Changing a minibinder against a Kangiellaceae methyltransferase

The target is methyltransferase type 12 from Kangiellaceae: MNGFTRYALKNLKSTGSIAPSSRFLAKKIAKSIPPTAKTLIELGAGDGVITRHLLATMNPDAQLTAYELSDQLLPLLQGIQHPGFSINNHSALELTNDFAADSVDFVLSCLPIALFDEKMKRDLLQQIHQVLSPNGLFVQYQYLPKDRKLIREYFPETKSKWTALNIPPSFVYIAKPAK

The starting design is a 68-residue minibinder: MTEVEKAGMMLALVLVLNGIMPDKDAFAAVKKIKDRTAGKSKKEATEIMQGVFSEWFRENGMADKIPE

Computed backbone of the complex, before any changes:
Amino acid sequence: MNGFTRYALKNLKSTGSIAPSSRFLAKKIAKSIPPTAKTLIELGAGDGVITRHLLATMNPDAQLTAYELSDQLLPLLQGIQHPGFSINNHSALELTNDFAADSVDFVLSCLPIALFDEKMKRDLLQQIHQVLSPNGLFVQYQYLPKDRKLIREYFPETKSKWTALNIPPSFVYIAKPAK
Amino acid sequence: MTEVEKAGMMLALVLVLNGIMPDKDAFAAVKKIKDRTAGKSKKEATEIMQGVFSEWFRENGMADKIPE
């Protein structure tokens, strides 16, 4: 373990610094939902913190489908009671099996795509692009400043921003399908 | 530590763990953030912290990693 890693872990452990930033990020992400969005997808829903904010912010008649592979996390998502909420406990790489082309208004991905191999990244991006309506929005949030150029191959109008007020800090890619 | 200092330290840690930033540069970045954000508002401190990393990316041939 290198010197900075030990130093940082020691200093960060003593502060209890993780929870408030998560809710702040979740609120910021939920504000990205287009006002007219009716069909929403969350890839990598985790424990449902962001999911709850999406549900609270979206139109009352909108539908949110959360993708989460973890059997350990699934019960946390299943505890969310909302008439417009459903869960897919299978791979996000099956997205085009679940949704028709041009049928989705908003896709949020919190998947760690920086860890995916090149083929998997391209497969996912192609599928997101395919299911998004022409006026839809794709938002990818991640820890590493990677894959901006790859995302732009599928989404030429991709903006990148810091999300420095959350812990851990992250990068947000805000992408339009340009189709 | 302020919330901005914590955020900067966490980002530096992520960059070190992924082999992007050397230890010495991570220590220097955290020190710059602490020194430059003293007495600043949270908004101004956030911009300063982002600037420390943007500066580092530029100096190390990674300008394409800087958010627009």
């Amino acid at each position: 373990m290198n010197g900075f890693t030990r130093y940082a872990l020691k200093n960060l452990k003593s502060t209890g610094s993780i929870a408030p930033s998560s809710r702040f990020l979740a609120k910021k992400i939920a504000k990205s939902i287009p006002p007219t969005a009716k069909t929403l997808i969350e890839l990598g829903a985790g424990d449902g913190v962001i999911t709850r904010h999406l549900l609270a912010t979206m139109n009352p008649d909108a539908q949110l489908t959360a993708y989460e592979l973890s059997d350990q996390l699934l019960p946390l998502l299943q505890g969310i009671q909302h008439p417009g909420f459903s869960i897919n406990n299978h791979s996000a790489l099956e997205l085009t099996n679940d949704f028709a082309a041009d049928s989705v208004d908003f896709v949020l991905s919190c998947l760690p795509i920086a860890l995916f191999d090149e083929k998997m990244k391209r497969d996912l991006l192609q599928q997101i692009h395919q299911v998004l309506s022409p006026n839809g929005l794709f938002v990818q949030y991640q820890y590493l400043p990677k894959d901006r150029k790859l995302i732009r191959e599928y989404f030429p109008e991709t903006k990148s921003k810091w999300t420095a007020l959350n812990i851990p800090p992250s990068f947000v890619y805000i992408a339009k399908p340009a189709k | 530590m302020t919330e901005v200092e914590k955020a900067g330290m966490m980002l530096a840690l992520v960059l070190v763990l992924n082999g992007i930033m050397p230890d010495k540069d991570a220590f220097a970045a955290v020190k710059k953030i602490k020194d430059r954000t003293a007495g600043k508002s949270k908004k101004e401190a956030t911009e300063i912290m982002q600037g420390v990393f943007s500066e580092w990316f530029r100096e190390n041939g990674m300008a394409d990693k800087i958010p627009e």

Every structure and binding outcome here is a computed prediction, not a measurement.

Q: What is the predicted binding consequence of Met9Leu in the binder?

A: None. Met9, in the binder's first helix, rests against target Tyr7, Ala8, Asn11 and Leu12. Leucine trades Asn11 for target Phe4 and keeps the rest, suggesting that either medium-sized hydrophobic side chain fits. The starting design remains the incumbent, the best so far.

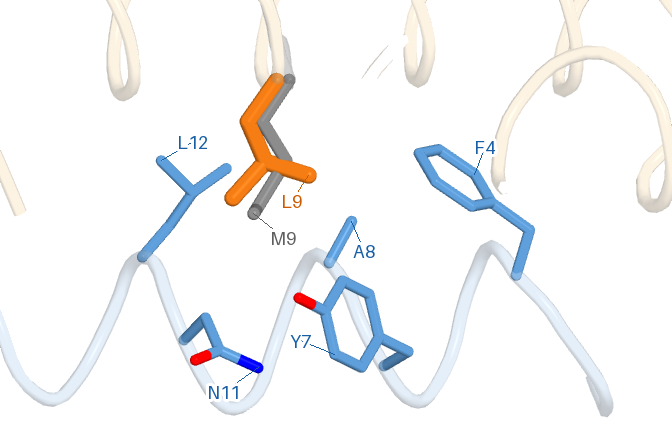
Met9Leu beside target Phe4, Tyr7, Ala8, Asn11 and Leu12, with the old side chain gray, the new one orange and target residues blue. Dashes in these pictures mark polar contacts in a single prediction; the description keeps to bonds found in a majority of the models.

Q: Summarise the modelled binding consequence of Ile66Glu.

A: Reduced binding is predicted. In the binder's tail, Ile66 hydrogen-bonds through its backbone to target Arg148. Glutamate has the same backbone, and the variant cannot be placed reliably, so the contacts leave the decline unexplained.

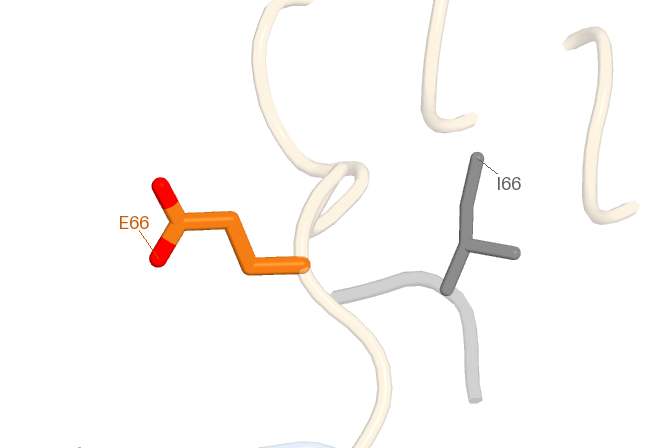
Ile66Glu laid onto the incumbent's pose, with no target residue near enough to draw.

Q: Evaluate the effect of Asn18Leu on predicted affinity.

A: Predicted affinity decreases. Binder Asn18, in the first helix, touches target Leu144. Leucine might seem a natural partner, but the modelled complex becomes uncertain. The position may prefer a polar side chain.

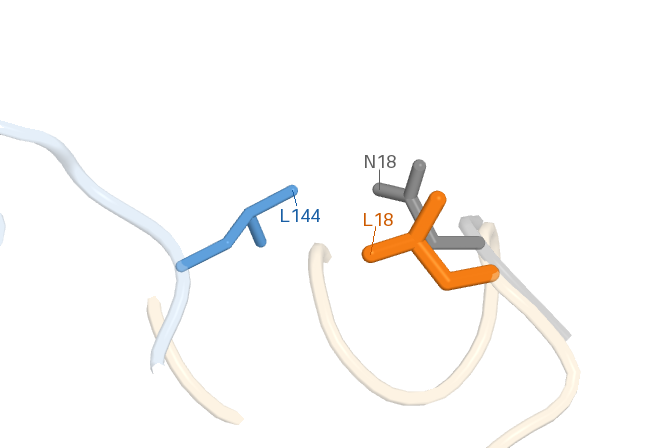
Asn18Leu beside target Leu144.

Q: Is Asp23Lys + Glu68Lys predicted to strengthen or weaken binding?

A: It is predicted to weaken it. Asp23, in the binder's second helix, hydrogen-bonds to target Asn2 and the backbone of Gly3 and Phe4. Binder Glu68 forms a salt bridge with target Arg152 and a backbone hydrogen bond with Ser160. Either charge reversal could spoil a polar pairing, but no dependable structure emerges and their effects cannot be separated.

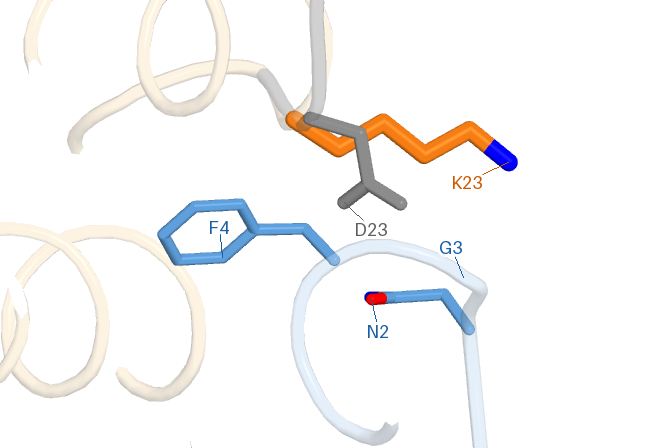
Asp23Lys beside target Asn2, Gly3 and Phe4.

Q: Would dropping Leu17Arg mean missing a better predicted binder?

A: No, it is expected to bind about the same. Leu17, in the binder's first helix, only grazes target Thr5. Arginine lies more fully against it to no evident benefit, and the incumbent stays.

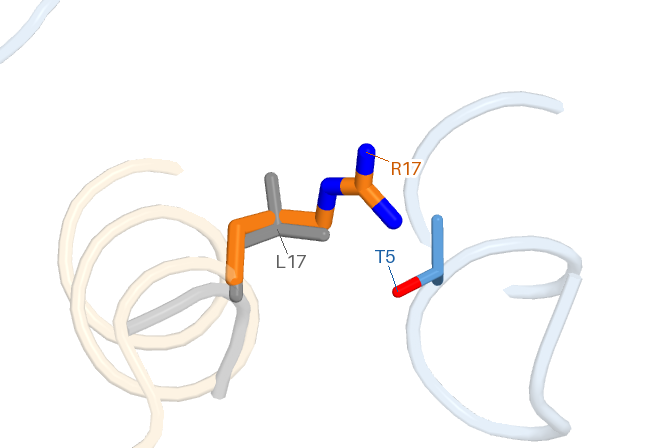
Leu17Arg beside target Thr5.

Q: Which direction does computed binding move with Ala12Glu + Thr46Val?

A: Downward. Ala12, in the binder's first helix, meets target Phe4, while Thr46, in its third, meets target Leu165. Pressing a larger, charged group against an aromatic ring is plausibly costly, but the variant's placement is uncertain and valine could also contribute.

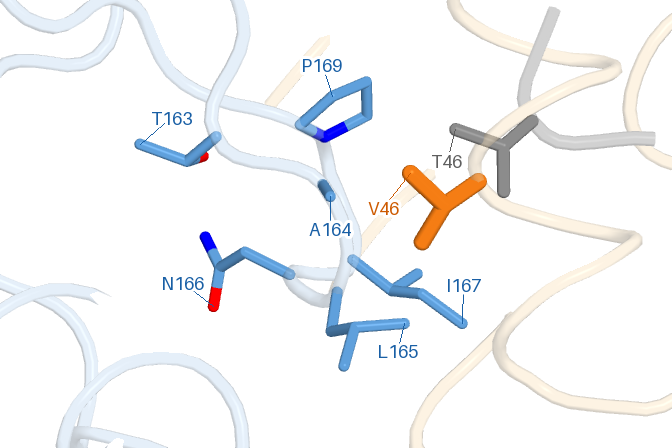
Thr46Val near target Leu165 and its neighbours Thr163, Ala164, Asn166, Ile167 and Pro169.

Q: Describe the predicted binding consequence of Met9Phe.

A: Decline. The variant has no reliable pose. Since methionine and leucine both fit against target Tyr7, Ala8 and Leu12, the likely difficulty is the bulk and rigidity of the ring.

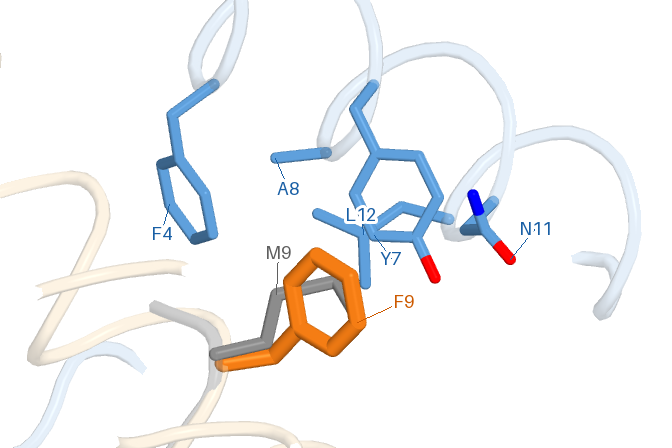
Met9Phe beside target Phe4, Tyr7, Ala8, Asn11 and Leu12.

Q: Summarise what Leu11Phe + Phe27Glu + Gln50Glu is expected to do to binding.

A: Reduced binding is expected. Binder Leu11, in the first helix, touches target Trp162 and Pro169. Phe27, in the second, covers target Gly3, Phe4 and Tyr7, and Gln50, in the third, meets target Trp162. Replacing the Phe27 ring with a charge could undo aromatic packing, though this step isolates nothing and yields no trustworthy structure.

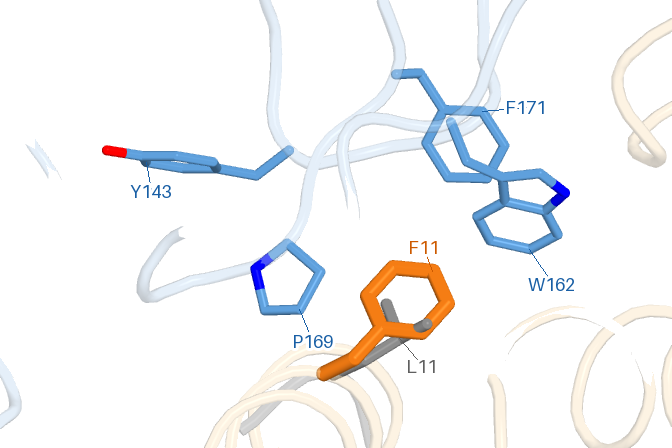
Leu11Phe beside target Tyr143, Trp162, Pro169 and Phe171.

Q: Evaluate the effect of Leu11Phe alone on modelled affinity.

A: There is no discernible effect on modelled affinity. Phenylalanine keeps target Trp162 and Pro169 and also reaches Phe171, yet the incumbent stands. This tolerance points to one or both glutamates in the previous decline.

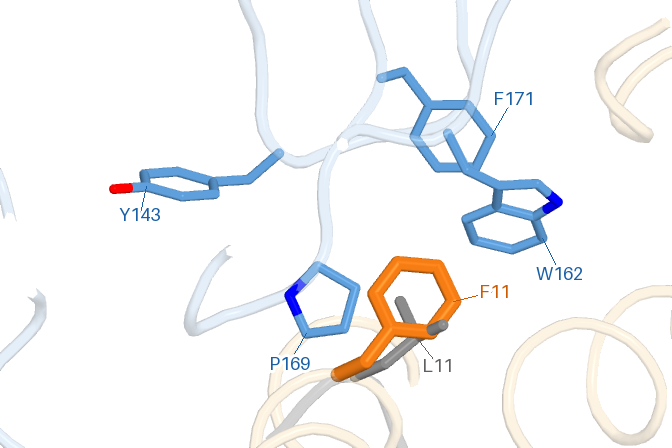
Leu11Phe alone beside target Tyr143, Trp162, Pro169 and Phe171.

Q: Is Asn18Ser predicted to strengthen or weaken binding?

A: Neither; predicted binding stays about the same. Serine touches target Leu144 as asparagine does. Together with the leucine result, this suggests that a small polar residue suits the position. The incumbent keeps Asn18.

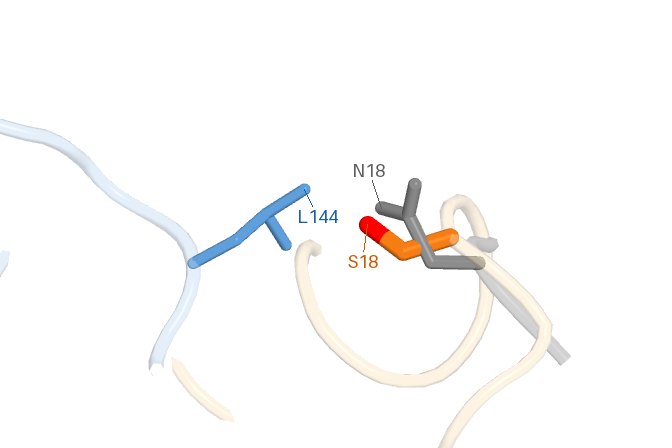
Asn18Ser beside target Leu144.

Q: Would dropping Met10Arg + Ile66Glu + Glu68Ile mean missing a better predicted binder?

A: Yes, keep it; it is predicted to bind better and becomes the incumbent. The binder shifts, and its tail pairs with a target strand. Binder Glu66 gives up the backbone bond to target Arg148, instead bonding backbone to backbone with Ser160 and Trp162 and forming a salt bridge with Lys161. Binder Ile68 loses glutamate's links to target Arg152 and Ser160, but bonds to the Trp162 backbone and nestles among Leu25, Lys28, Lys161, Thr163 and Val172, whose nonpolar portions suit isoleucine.

In the binder's first helix, Arg10 retains methionine's contacts with target Leu12, Ile167 and Pro169, though not Pro168. Binder Val14 gains target Pro169 and Phe171, while binder Asn18 leaves target Leu144. No single change can take the credit, but Ile66Glu, unfavourable alone, apparently depends on its companions.

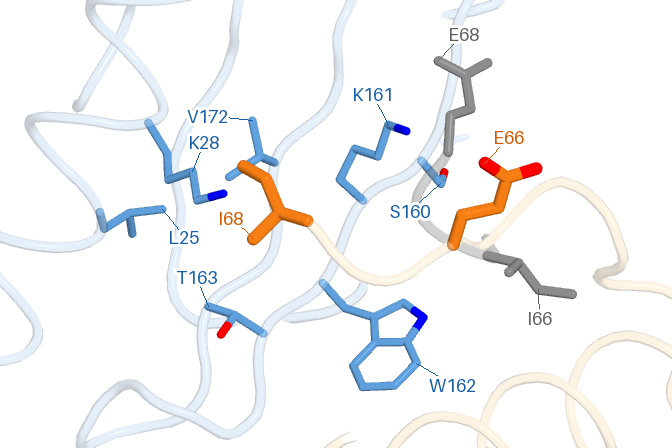
Glu68Ile and Ile66Glu, with the old binder laid onto the new pose, beside target Leu25, Lys28, Ser160, Lys161, Trp162, Thr163 and Val172.

Q: Which direction does predicted binding move with Leu17Gln + Phe53Leu?

A: Upward, and both changes are carried forward. Binder Gln17 only brushes target Thr5, as leucine does, and Leu53, in the third helix, keeps phenylalanine's contact with target Trp162. Binder Leu13 newly reaches target Phe4. The helices may settle more comfortably, but these similar contacts do not reveal which change matters.

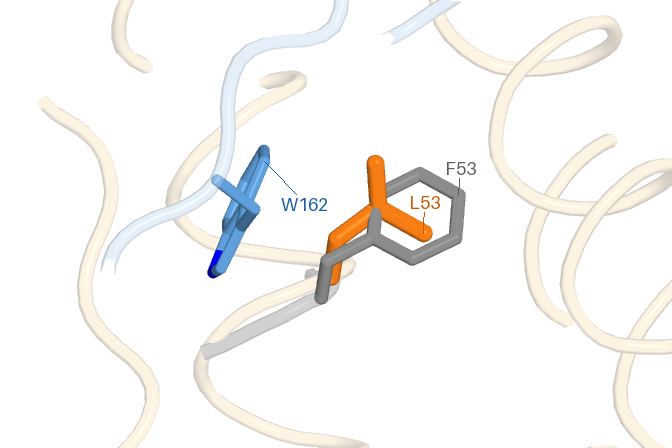
Phe53Leu beside target Trp162.

Q: Give a verdict on the predicted binding consequence of Phe27Met + Glu66Ile.

A: Decline, and a large one. The binder loses both the ring that covers target Gly3, Phe4 and Tyr7 and the charge that pairs with target Lys161. Either loss could matter, and the variant cannot be positioned with confidence.

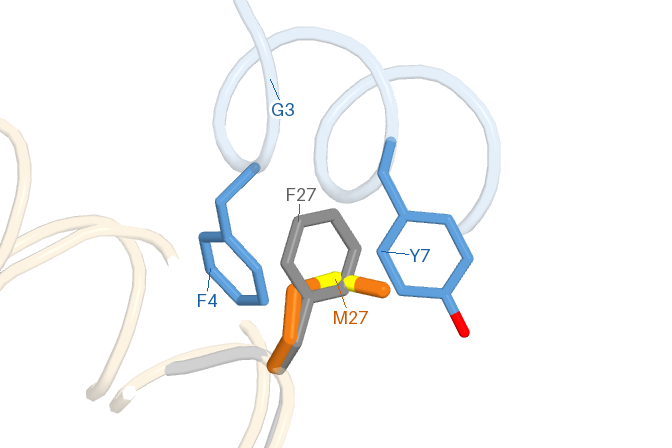
Phe27Met laid onto the incumbent's pose beside target Gly3, Phe4 and Tyr7.

Q: Summarise the modelled binding consequence of Phe27Met alone.

A: Unaltered binding is predicted, so the incumbent keeps Phe27. Methionine still covers target Phe4 and Tyr7, and binder Asp23 takes up the packing against target Gly3. This implicates Glu66Ile in the previous step, perhaps because the salt bridge holds the shifted tail in place.

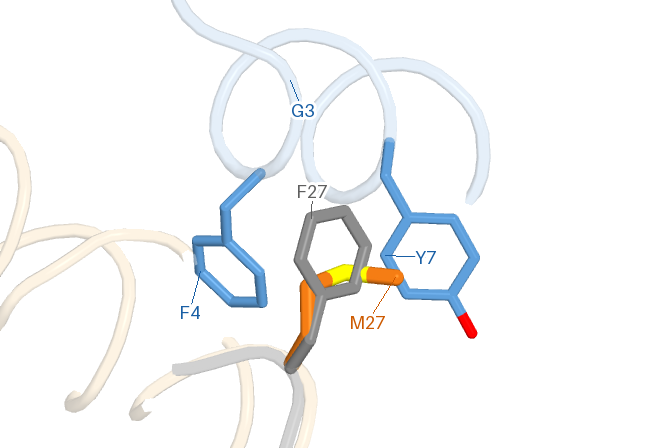
Phe27Met beside target Gly3, Phe4 and Tyr7.

Q: Evaluate the effect of Gln50Glu on computed affinity.

A: Computed affinity increases, and Glu50 joins the incumbent. Both side chains lie against target Trp162, so the contacts do not explain the gain. Longer-range attraction to the target's basic residues is one possibility. Suspicion for the earlier Leu11Phe + Phe27Glu + Gln50Glu decline now leans toward Phe27Glu, although the surrounding design differs.

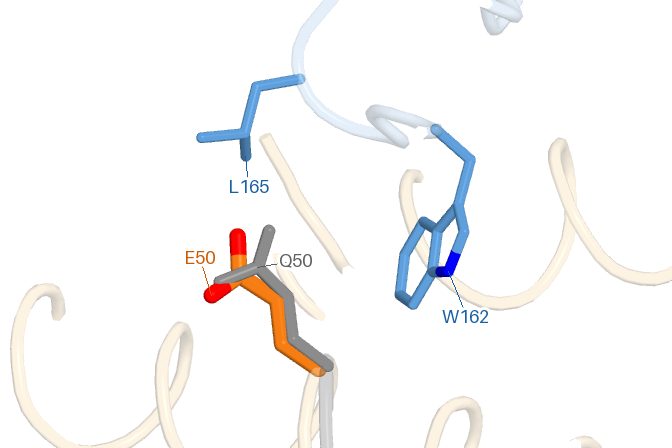
Gln50Glu beside target Trp162 and Leu165.

Q: Is Ala12Val + Phe57Leu predicted to strengthen or weaken binding?

A: It is predicted to weaken it greatly. Binder Val12 still meets target Phe4, and Leu57, in the third helix, keeps target Trp162 and adds Phe171. Other contacts appear, including binder Ile20 with target Lys146, but binder Arg10 loses target Pro169 and binder Val14 loses target Pro145 and Phe171. Either branching at position 12 or lost bulk at 57 might unseat the first helix.

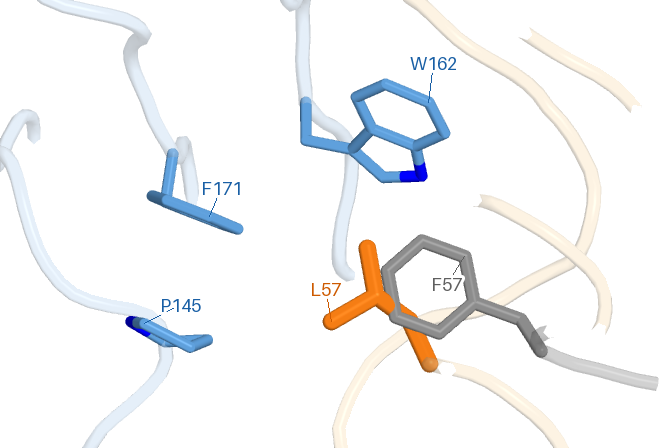
Phe57Leu beside target Pro145, Trp162 and Phe171.

Q: Would dropping Ile20Leu + Phe27Trp + Phe57Trp mean missing a better predicted binder?

A: No, drop it; predicted binding declines steeply. In the incumbent, loop residue Ile20 touches target Pro145, Phe27 covers target Gly3, Phe4 and Tyr7, and Phe57 meets target Trp162. The larger tryptophans may crowd these sites, but without a credible structure or separate variants the cause stays open.

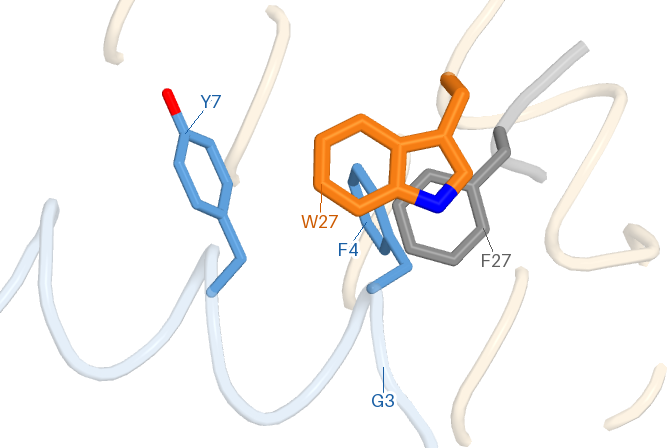
Phe27Trp beside target Gly3, Phe4 and Tyr7.

Q: Which direction does modelled binding move with Lys65Met?

A: Upward, making this variant the incumbent. Lys65, in the binder's tail, has a backbone hydrogen bond to target Trp162 but holds a positive charge near target Arg148. Methionine lies against Arg148, Trp162 and Phe171, plausibly replacing repulsion with nonpolar packing. Binder Met62 also reaches target Arg148, while binder Ile68 gains packing with target Trp162 and leaves Lys28 and Val172.

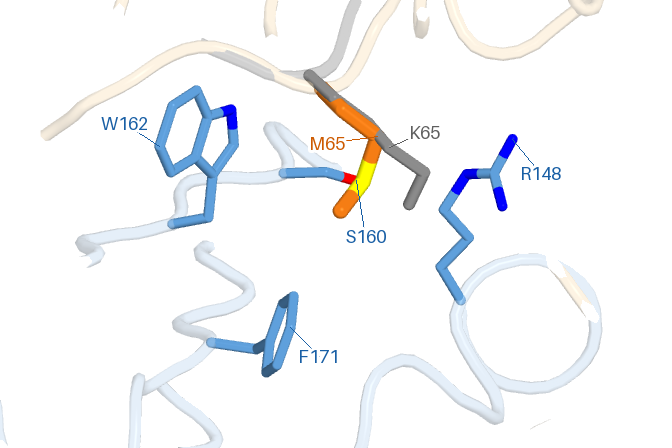
Lys65Met beside target Arg148, Ser160, Trp162 and Phe171.

The best design overall carries Met10Arg + Leu17Gln + Gln50Glu + Phe53Leu + Lys65Met + Ile66Glu + Glu68Ile. It has a confidently modelled interface and is predicted to bind far better than the start.

Its sequence is: MTEVEKAGMRLALVLVQNGIMPDKDAFAAVKKIKDRTAGKSKKEATEIMEGVLSEWFRENGMADMEPI

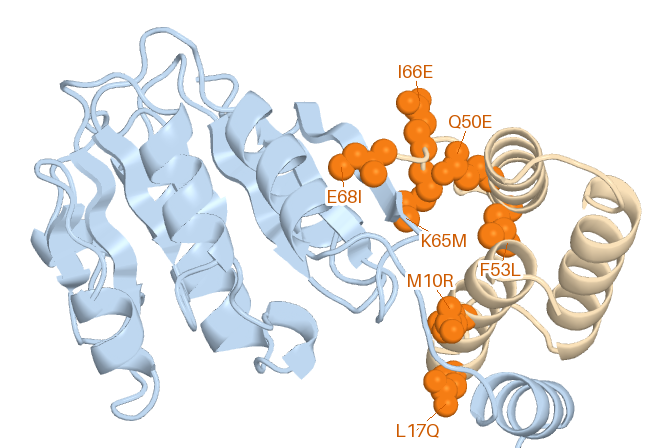
The final complex, with the target pale blue, the binder pale orange and side chains that differ from the start as orange spheres.

The predictions favour a binder that covers two hydrophobic patches and pairs its tail with a target strand. Around target Phe4 and Tyr7, they favour methionine or leucine at binder position 9 and phenylalanine or methionine at 27. Small Ala12 and hydrogen-bonding Asp23 seem worth keeping, though the evidence comes from combined changes. Around target Trp162, they favour leucine or phenylalanine at binder position 11 and glutamate at 50, alongside Phe57 and Leu53, the latter adopted together with Gln17. In the tail, they favour uncharged Met65 beside target Arg148, and acidic Glu66 beside target Lys161 when binder Arg10 and hydrophobic Ile68 accompany it.

The predictions argue against phenylalanine at binder position 9, leucine at 18, a positive charge at 65, and introducing or removing Glu66 without regard to its companions. More tentatively, they discourage larger residues at 12, lysine at 23, glutamate or tryptophan at 27, and replacing Phe57 with leucine or tryptophan.